The target is a protein encoded by Diadromus pulchellus ascovirus 4a (DpAV4), and the sequence used here may be one domain of it. The binder is a minibinder of 85 residues. All structures and outcomes here are computed, not measured: every verdict on binding comes from a model's estimate of the interface.

Target sequence: MLTISIDVGIKNYAVLLVENERPVLVVNLNMMPYSAPKLKTELDRIIGDKEVQTVIVERQMVQSHAIYRVASHTEMYFAMAHPSAEYIVCDPKLKDLKGVKGYAARKTKAIECAKKYLQEEGMLDILASIDAHKKKDDMCDAICQWLWFCANRVKKFNVTIK

The site has three parts. One is an exposed edge strand, N158 to I161, which ends beside K162. Next to it is the loop R153 to F157. The third is helical surface: Y117, E120 and E121 on one helix, W146 to N152 on another. N20, E21 and Q53 lie at the margin.

Starting design: MILELADPDNPDIVDIIIRIVNNGDGTFTLRMEAANPDNLDAAEKVRQALGGGDSRTMTRSRLRLFLESIADDDTVERIIRRLLQ

Here is the predicted structure of the unmutated complex.
């Protein structure tokens, strides 16, 4: 069963695959020139015949017309190819980037957050995949999005420490 | 350390008990137990957050991730602070 975290883009369409609560693949796909059949072909290639339990994508602004279109196509792909999967659209402000101003500073924070987690978990193959790519922030955003999901997947309990 | 988890809508009934042991080597062992036979769905959700079993050994980063899934930020910080004493 896969959990899939996607940072939607055209030139930088980042996909994280997680199996048994462990990242197993992170890729940055170049979808240029973009078409819906290309999106389907690339997602079919990386998912194969694996069962998908959950898909996590970041909410896109309607003013970003091209990206919003790709996000809509992404949702349709999963609705058709993996209809039993839960499709979750998350708010970017829910990420752990509070108090960080400016786009460049937010990119650095996401890279630091993702790499810290991966280093502590000994995920050297995933780290190598990130480091092999010139533009690292998209894959790190997909990882941080998954970390956010893990921290918010259930309703909170009243917890008593004994 | 022992944690008692209750539904906010029914706080007098413990749904899940979690025992946490600091192994002293940078890992923590968590064991969960369903405590309310009338709400086994809550225990199943917590079991899935542990990775599908009733027990799991994890790093500090994974422990924080799990605690954030079941408790608010202030409670998570209190739990971690006490575990590291």
């Amino acid at each position: 069963m896969l959990t899939i975290s996607i940072d939607v883009g055209i030139k930088n369409y980042a996909v994280l695959l997680v199996e048994n609560e462990r990242p197993v693949l992170v890729v940055n796909l170049n979808m240029m020139p973009y078409s819906a059949p290309k999106l389907k072909t690339e997602l079919d290639r990386i998912i194969g015949d694996k069962e998908v339990q959950t898909v996590i994508v970041e909410r896109q602004m309607v003013q970003s017309h091209a990206i919003y279109r790709v996000a809509s196509h992404t949702e349709m792909y999963f609705a058709m190819a993996h209809p039993s999967a839960e499709y979750i659209v998350c708010d970017p402000k829910l990420k752990d980037l509070k108090g960080v101003k400016g786009y460049a500073a937010r990119k650095t924070k996401a890279i630091e957050c993702a790499k810290k987690y991966l280093q502590e978990e000994g995920m050297l193959d995933i780290l190598a995949s990130i480091d092999a790519h010139k533009k690292k922030d998209d894959m790190c955003d997909a990882i941080c999005q998954w970390l956010w999901f893990c921290a918010n997947r259930v309703k909170k309990f009243n917890v008593t420490i004994k | 350390m022992i944690l008692e988890l209750a539904d906010p809508d029914n706080p007098d009934i413990v749904d899940i008990i979690i025992r946490i042991v600091n192994n002293g080597d940078g890992t923590f062992t968590l064991r969960m137990e369903a405590a309310n036979p009338d709400n086994l769905d809550a225990a199943e959700k917590v079991r899935q957050a542990l990775g599908g079993g009733d027990s799991r050994t994890m790093t500090r980063s994974r422990l924080r991730l799990f605690l954030e899934s079941i408790a608010d930020d202030d409670t998570v910080e209190r739990i971690i602070r006490r575990l590291l004493q």

The binder's strand 1 (residues 2 to 6) pairs with the target's edge strand. Its helix 2 lies against the target's helices and loop, and helix 3 reaches V159 and I161. Below, "the parent" is the best design so far.

### Trial 1: L65A/E68Y/A71E

Q: What happens when three swaps land together on helix 2 and the loop just after it?

A: The variant is much less likely to bind, by the model, so the parent stays. In the parent, L65 packs against the target's L147, C150 and A151, E68 touches A151, and A71 meets V159. The variant has no reliable predicted placement. A71E would set a charge beside greasy V159, which may hurt, but the three effects can't be separated.

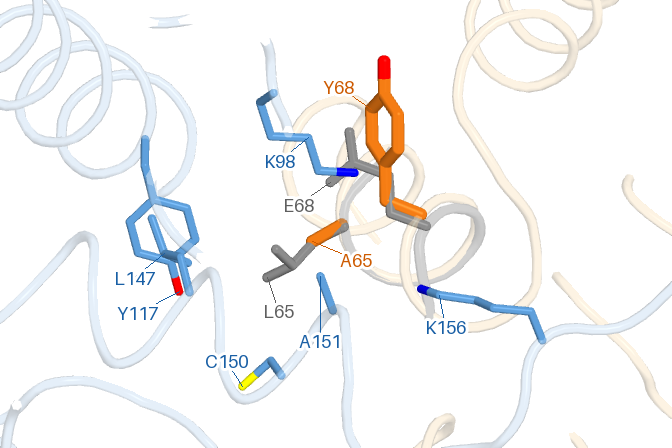
E68Y and L65A near the target's K98, Y117, L147, C150, A151 and K156, with the old side chain gray, the new one orange and the target blue. Only one of the repeated predictions is pictured each time, with dashes for its possible hydrogen bonds; a bond that most other predictions lack is treated as absent in the text.

### Trial 2: L3M/L5I/D9E

Q: Can strand 1 and the loop after it take three swaps that each keep the residue's general character?

A: Together they are strongly disfavored by the calculation, and the parent stays. L3 packs on the target's V159 and I161, L5 on F157 and V159, and D9 forms a salt bridge with K155. The model can't place the variant with confidence, and since polarity and charge are all kept, the contacts don't explain why.

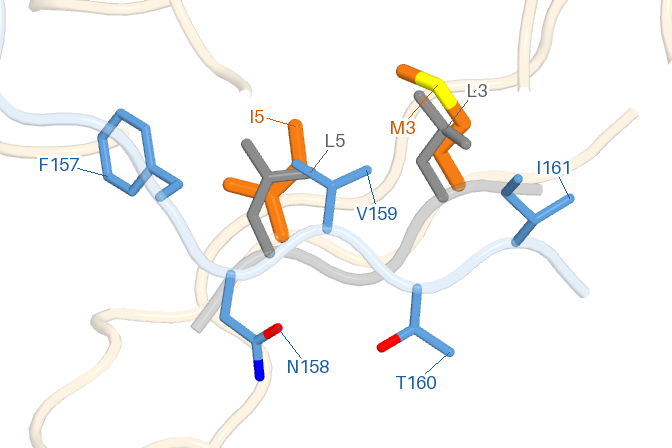
L5I and L3M beside the target's F157, N158, V159, T160 and I161.

### Trial 3: E68Q

Q: What does trading a charged side chain for a neutral one do in the middle of helix 2?

A: Predicted binding is stronger, and E68Q becomes part of the new parent. The backbone hydrogen bond from residue 68 to the target's K156 survives, while the packing on A151 is no longer listed. E68's charge had no salt-bridge partner on the target, so losing it may cost little and even help.

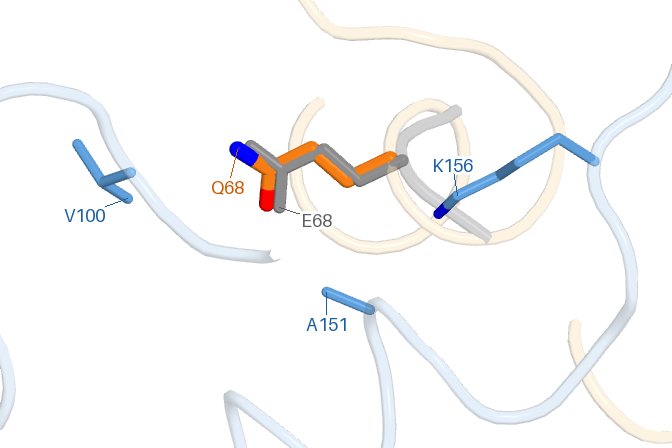
E68Q near the target's V100, A151 and K156.

### Trial 4: I2T/G51D/S69F

Q: How does the new parent respond to swaps in strand 1, a loop and helix 2 at once?

A: Predicted affinity decreases sharply, and the swaps are dropped. I2 pairs with the target's K162 through its backbone and packs on it, G51 only grazes E21, and S69 sits on A151. No trustworthy pose emerges for the variant. Phenylalanine is far bulkier than serine and may not fit at 69, though the trial can't single it out.

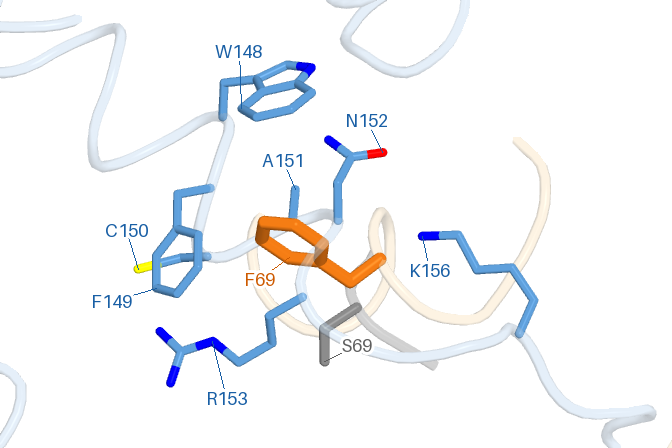
S69F laid onto the earlier design's pose, near the target's W148, F149, C150, A151, N152, R153 and K156.

### Trial 5: L3F/E4K/D74H

Q: What if strand 1 gets a larger ring and a reversed charge, while helix 3 gains a histidine?

A: The combination is predicted to be very harmful, and the parent is unchanged. L3 packs on the target's V159 and I161. E4 pairs with T160 through its backbone and forms a salt bridge with K162, while D74 has no steady contact. The variant's placement is unresolved. E4K would put a positive charge near K162, a likely but unproven part of the problem.

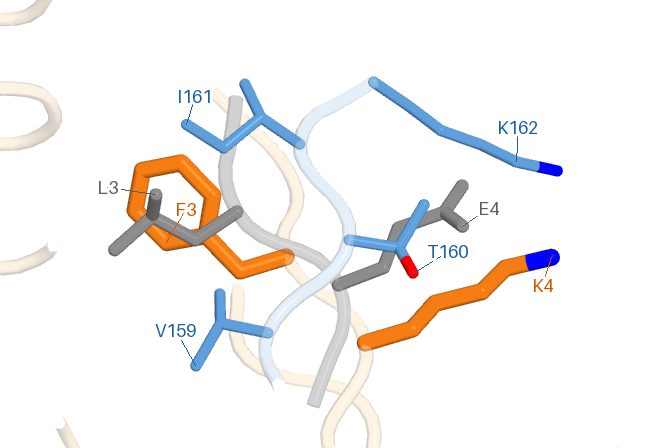
E4K and L3F beside the target's V159, T160, I161 and K162.

### Trial 6: S69V

Q: Can the helix 2 serine be swapped alone for a branched, greasy residue?

A: No, not by this calculation: the variant is far less likely to bind, and the parent holds. S69 packs on the target's A151, and with valine the predicted pose is lost. Here one swap carries the whole effect. Valine is bulkier and can't hydrogen bond through its side chain, so the spot may call for something small and polar.

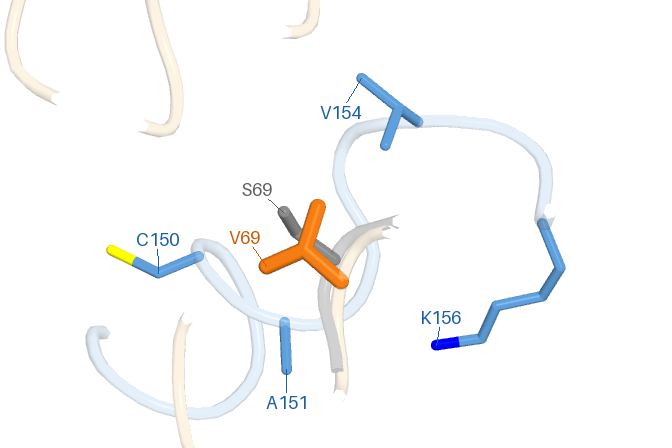
S69V near the target's C150, A151, V154 and K156.

### Trial 7: I2Q/A6R/R62L

Q: What do two polar swaps in strand 1 do alongside a greasy one on helix 2?

A: The trio is predicted to be helpful, and all three swaps are carried forward. Q2 keeps the backbone pairing with the target's K162 but loses I2's packing there. R6 keeps its pairing with N158 and adds a hydrogen bond to T160. L62 gives up R62's salt bridge with E21, leaves the like charge of R153, and packs on Y117 and E121. Nearby, S69 and I70 gain contact with V154. The new bond at R6 may contribute, but no swap is tested alone.

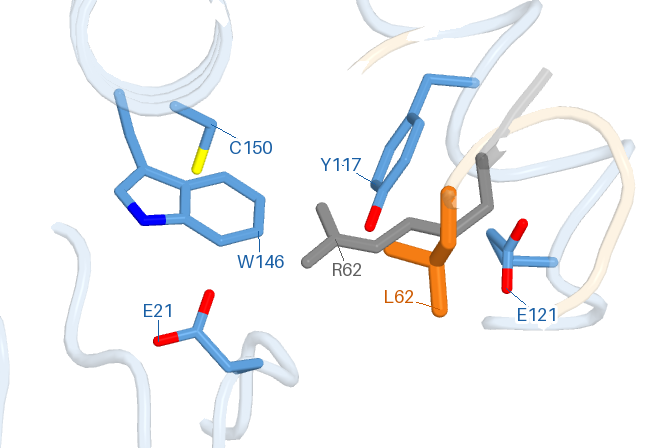
R62L near the target's E21, Y117, E121, W146 and C150.

### Trial 8: L62R/I70L/E77D

Q: What if arginine returns at 62, with I70L at the end of helix 2 and E77D on helix 3?

A: Predicted binding is weaker, so the parent keeps L62, I70 and E77. R62 regains the salt bridge with the target's E21, again near R153. L70 keeps F157 but loses V154, and S69 loses V154 too. Residue 77 touches nothing steadily in either version. The lost V154 contacts may outweigh the regained salt bridge, but that is a guess about a group.

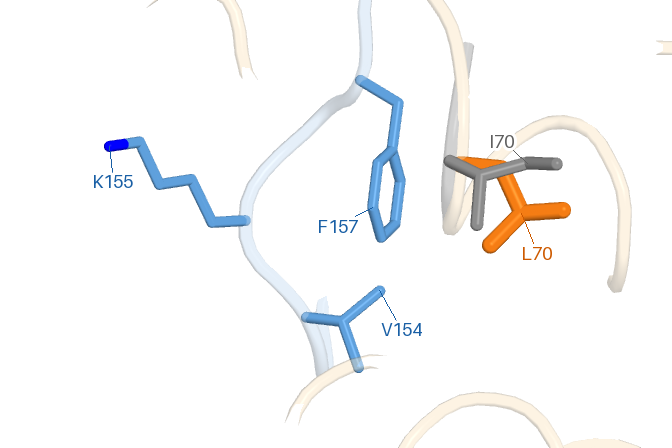
I70L near the target's V154, K155 and F157.

### Trial 9: Q2I/S61T/I70L

Q: Does the parent accept isoleucine back at position 2, along with S61T and I70L on helix 2?

A: This set is heavily disfavored by the calculation, and the parent remains. Q2 pairs with the target's K162 through its backbone, S61 packs on Y117 and hydrogen bonds to E120, and I70 packs on V154 and F157. The variant's pose is too uncertain to read. All three swaps are modest, and the contacts don't show which one matters.

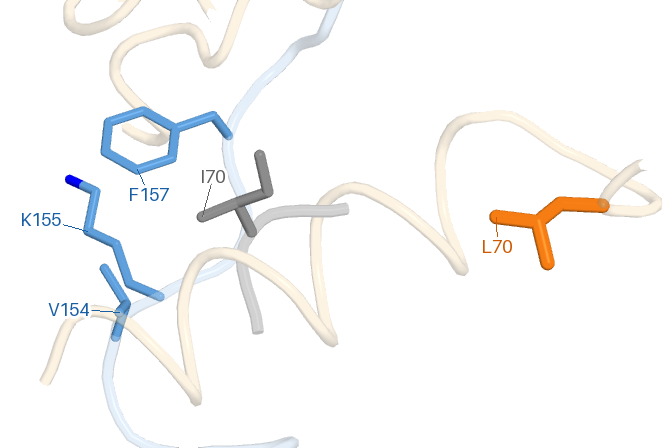
I70L laid onto the earlier design's pose, near the target's V154, K155 and F157.

### Trial 10: D54N

Q: Does removing a negative charge from the loop at position 54 matter?

A: It is predicted to be harmless, with essentially no change, and the parent keeps D54. Neither residue has a steady contact with the target, which fits the flat result.

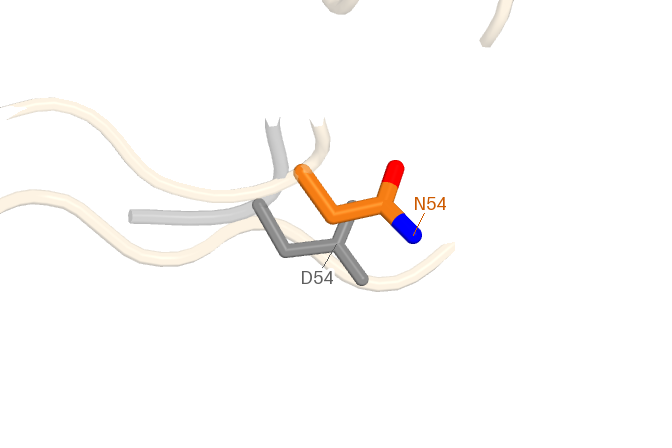
D54N, with no target residue close enough to be drawn.

### Trial 11: V46I/S61T/L62R

Q: What happens when helix 1 gains a slightly larger greasy residue while helix 2 takes S61T and L62R?

A: Predicted affinity increases, and all three swaps join the parent. I46 only lightly touches the target's F157. T61 keeps S61's packing on Y117 and hydrogen bond to E120. R62 forms a salt bridge with E21, hydrogen bonds to Y117, and still packs on Y117 and E121. Elsewhere, R56 gains a hydrogen bond to the backbone of N20, while S69 again loses V154. R62's charge suits E21, yet L62R also appeared in a weaker group, so its own effect stays open.

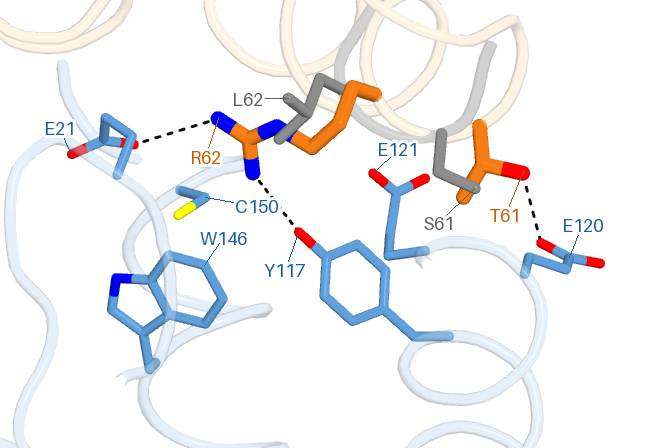
L62R and S61T near the target's E21, Y117, E120, E121, W146 and C150.

### Trial 12: S69N

Q: Would a larger polar side chain work at position 69?

A: The variant is less likely to bind, by the model, and S69 stays. N69 keeps the packing on the target's A151, adds R153, and its side chain hydrogen bonds to the backbone of R153 and V154. More contacts, then, but a poorer prediction. Asparagine's extra size may be the cost.

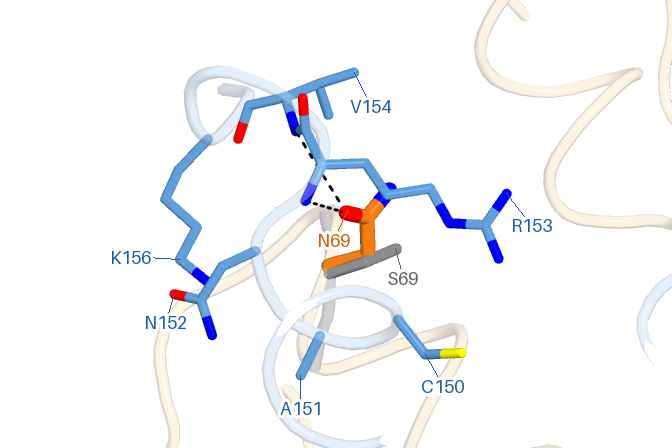
S69N near the target's C150, A151, N152, R153, V154 and K156.

### Trial 13: Q2E

Q: Does a negative charge at position 2 help beside the target's terminal lysine?

A: The calculation sees almost no difference, and the parent keeps Q2. E2 retains the backbone pairing with K162 and also packs on it. Opposite charges should suit each other, but no salt bridge is listed, which may be why little changes.

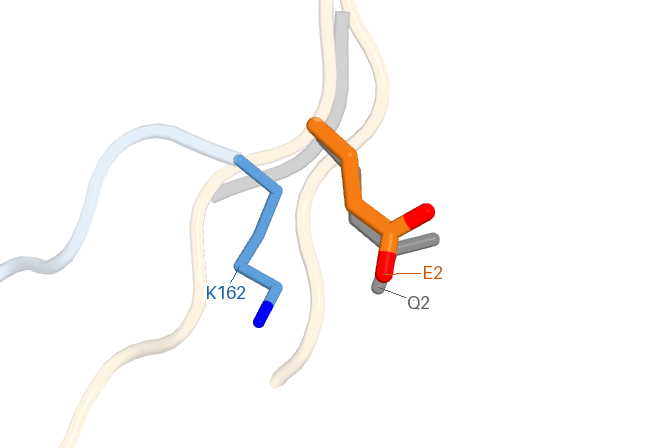
Q2E beside the target's K162.

### Trial 14: R6H/K45Q/R56E

Q: What if three positively charged residues, in strand 1, helix 1 and strand 4, are replaced together?

A: The set is predicted to be harmful, and the parent keeps all three. H6 still pairs with the target's N158 and hydrogen bonds to T160. Q45 keeps its packing on V154 but loses K45's salt bridge with E86. E56 loses R56's hydrogen bond to the backbone of N20, and R62 loses its salt bridge with E21. Lost positive charge near acidic residues is a plausible cause, not an isolated one.

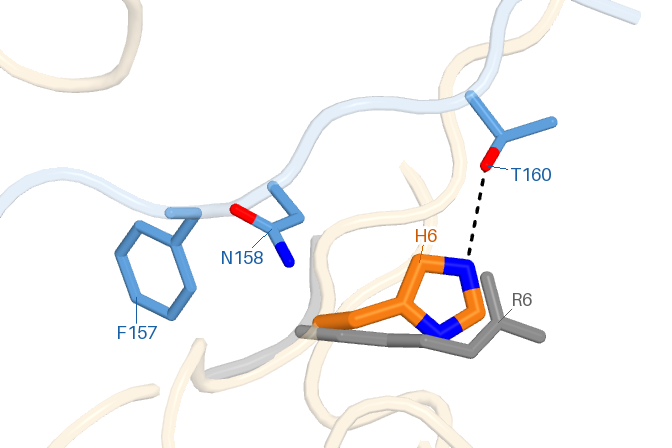
R6H near the target's F157, N158 and T160.

### Trial 15: L65F

Q: Can the leucine on helix 2 become an aromatic ring?

A: Predicted binding is far weaker, so L65 stays. L65 packs on the target's C150 and A151, whereas F65 shifts to Y117 and L147. The flat, larger ring may be a poor match for a spot lined by small residues.

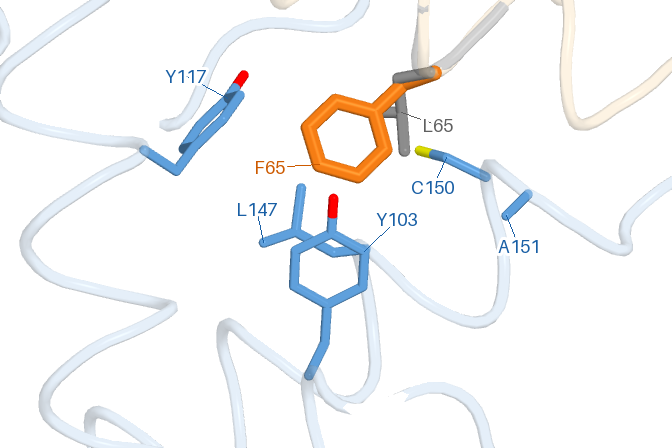
L65F near the target's Y103, Y117, L147, C150 and A151.

### Trial 16: I79W

Q: What does a much larger aromatic side chain do on helix 3?

A: It is favored by the calculation, and I79W enters the parent. I79 packs on the target's I161, and W79 covers V159 as well. Around it, R62 gains W146 and I46 gains V154, while D9 loses its salt bridge with K155 and I16 loses F157. Tryptophan's broad nonpolar surface probably suits these two greasy strand residues.

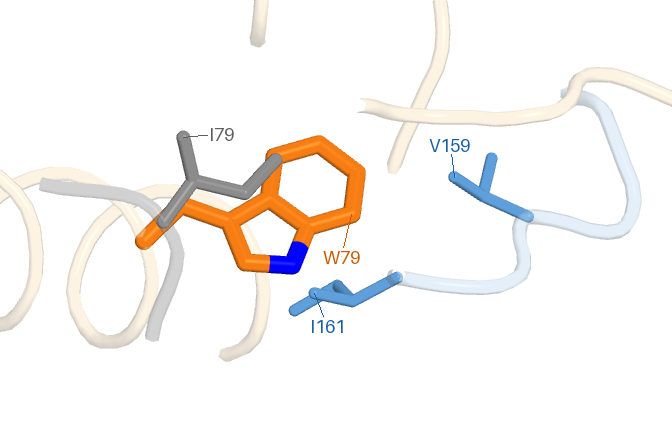
I79W beside the target's V159 and I161.

### Trial 17: Q68V

Q: Does position 68 on helix 2 need a polar side chain?

A: Apparently not: the swap is predicted to be neutral, and the parent keeps Q68. V68 packs on the target's G99 as well as A151, and the backbone hydrogen bond to K156 remains. That bond doesn't depend on the side chain, which may explain the tie.

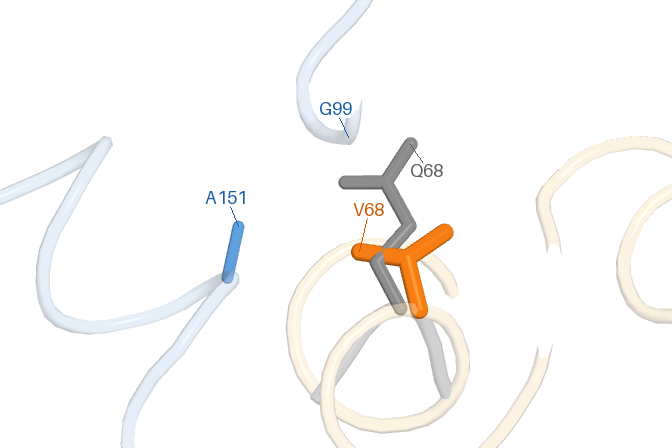
Q68V near the target's G99 and A151.

### The final design

The best design overall is the parent from trial 16. It differs from the start by I2Q, A6R, V46I, S61T, E68Q and I79W, with R62 back to its original arginine, and its predicted binding is far stronger than the start's.

Final design: MQLELRDPDNPDIVDIIIRIVNNGDGTFTLRMEAANPDNLDAAEKIRQALGGGDSRTMTRTRLRLFLQSIADDDTVERWIRRLLQ

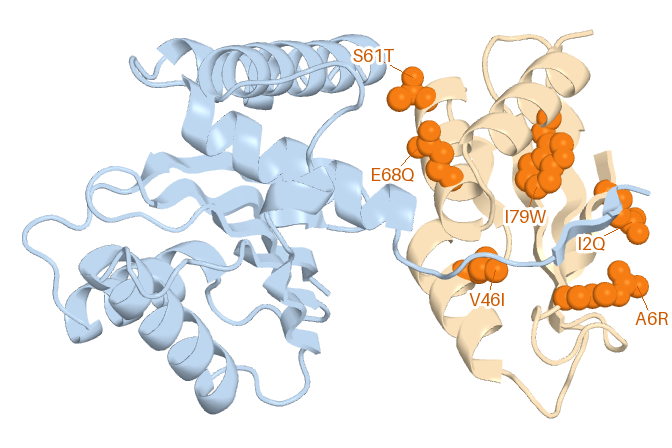
The whole final complex, target pale blue and binder pale orange, with the side chains that differ from the start as orange spheres.

### What this target wants from a binder

The predictions favor a binder strand paired with the target's edge strand, N158 to K162. Leucines at 3 and 5 cover F157, V159 and I161; they changed only in groups that did badly, so keeping them is the cautious choice. E4 also looks worth keeping beside K162. Position 2 works through its backbone, and glutamine and glutamate score alike there. Arginine at 6 reaches T160, though it was never tested alone.

On helix 2, position 69 has the clearest rule: keep serine. Valine is much worse and asparagine worse, each as a single swap. Position 65 wants leucine, not phenylalanine. At 68, neutral glutamine beats glutamate, and valine does as well as glutamine. I70 is best kept, since leucine appears only in losing groups. Position 62 is unsettled: leucine and arginine each arrived in a group that improved the prediction.

On helix 3, a broad greasy side chain at 79 is favored over V159 and I161. Positive charge at 45 and 56, near E86 and E21, looks useful but was tested only in a group. Position 54 seems free to vary.

What to avoid, on these predictions, is bulk at 69, an aromatic ring at 65, and, more tentatively, positive charge at 4 beside K162. Added contacts alone are no guarantee, as S69N shows.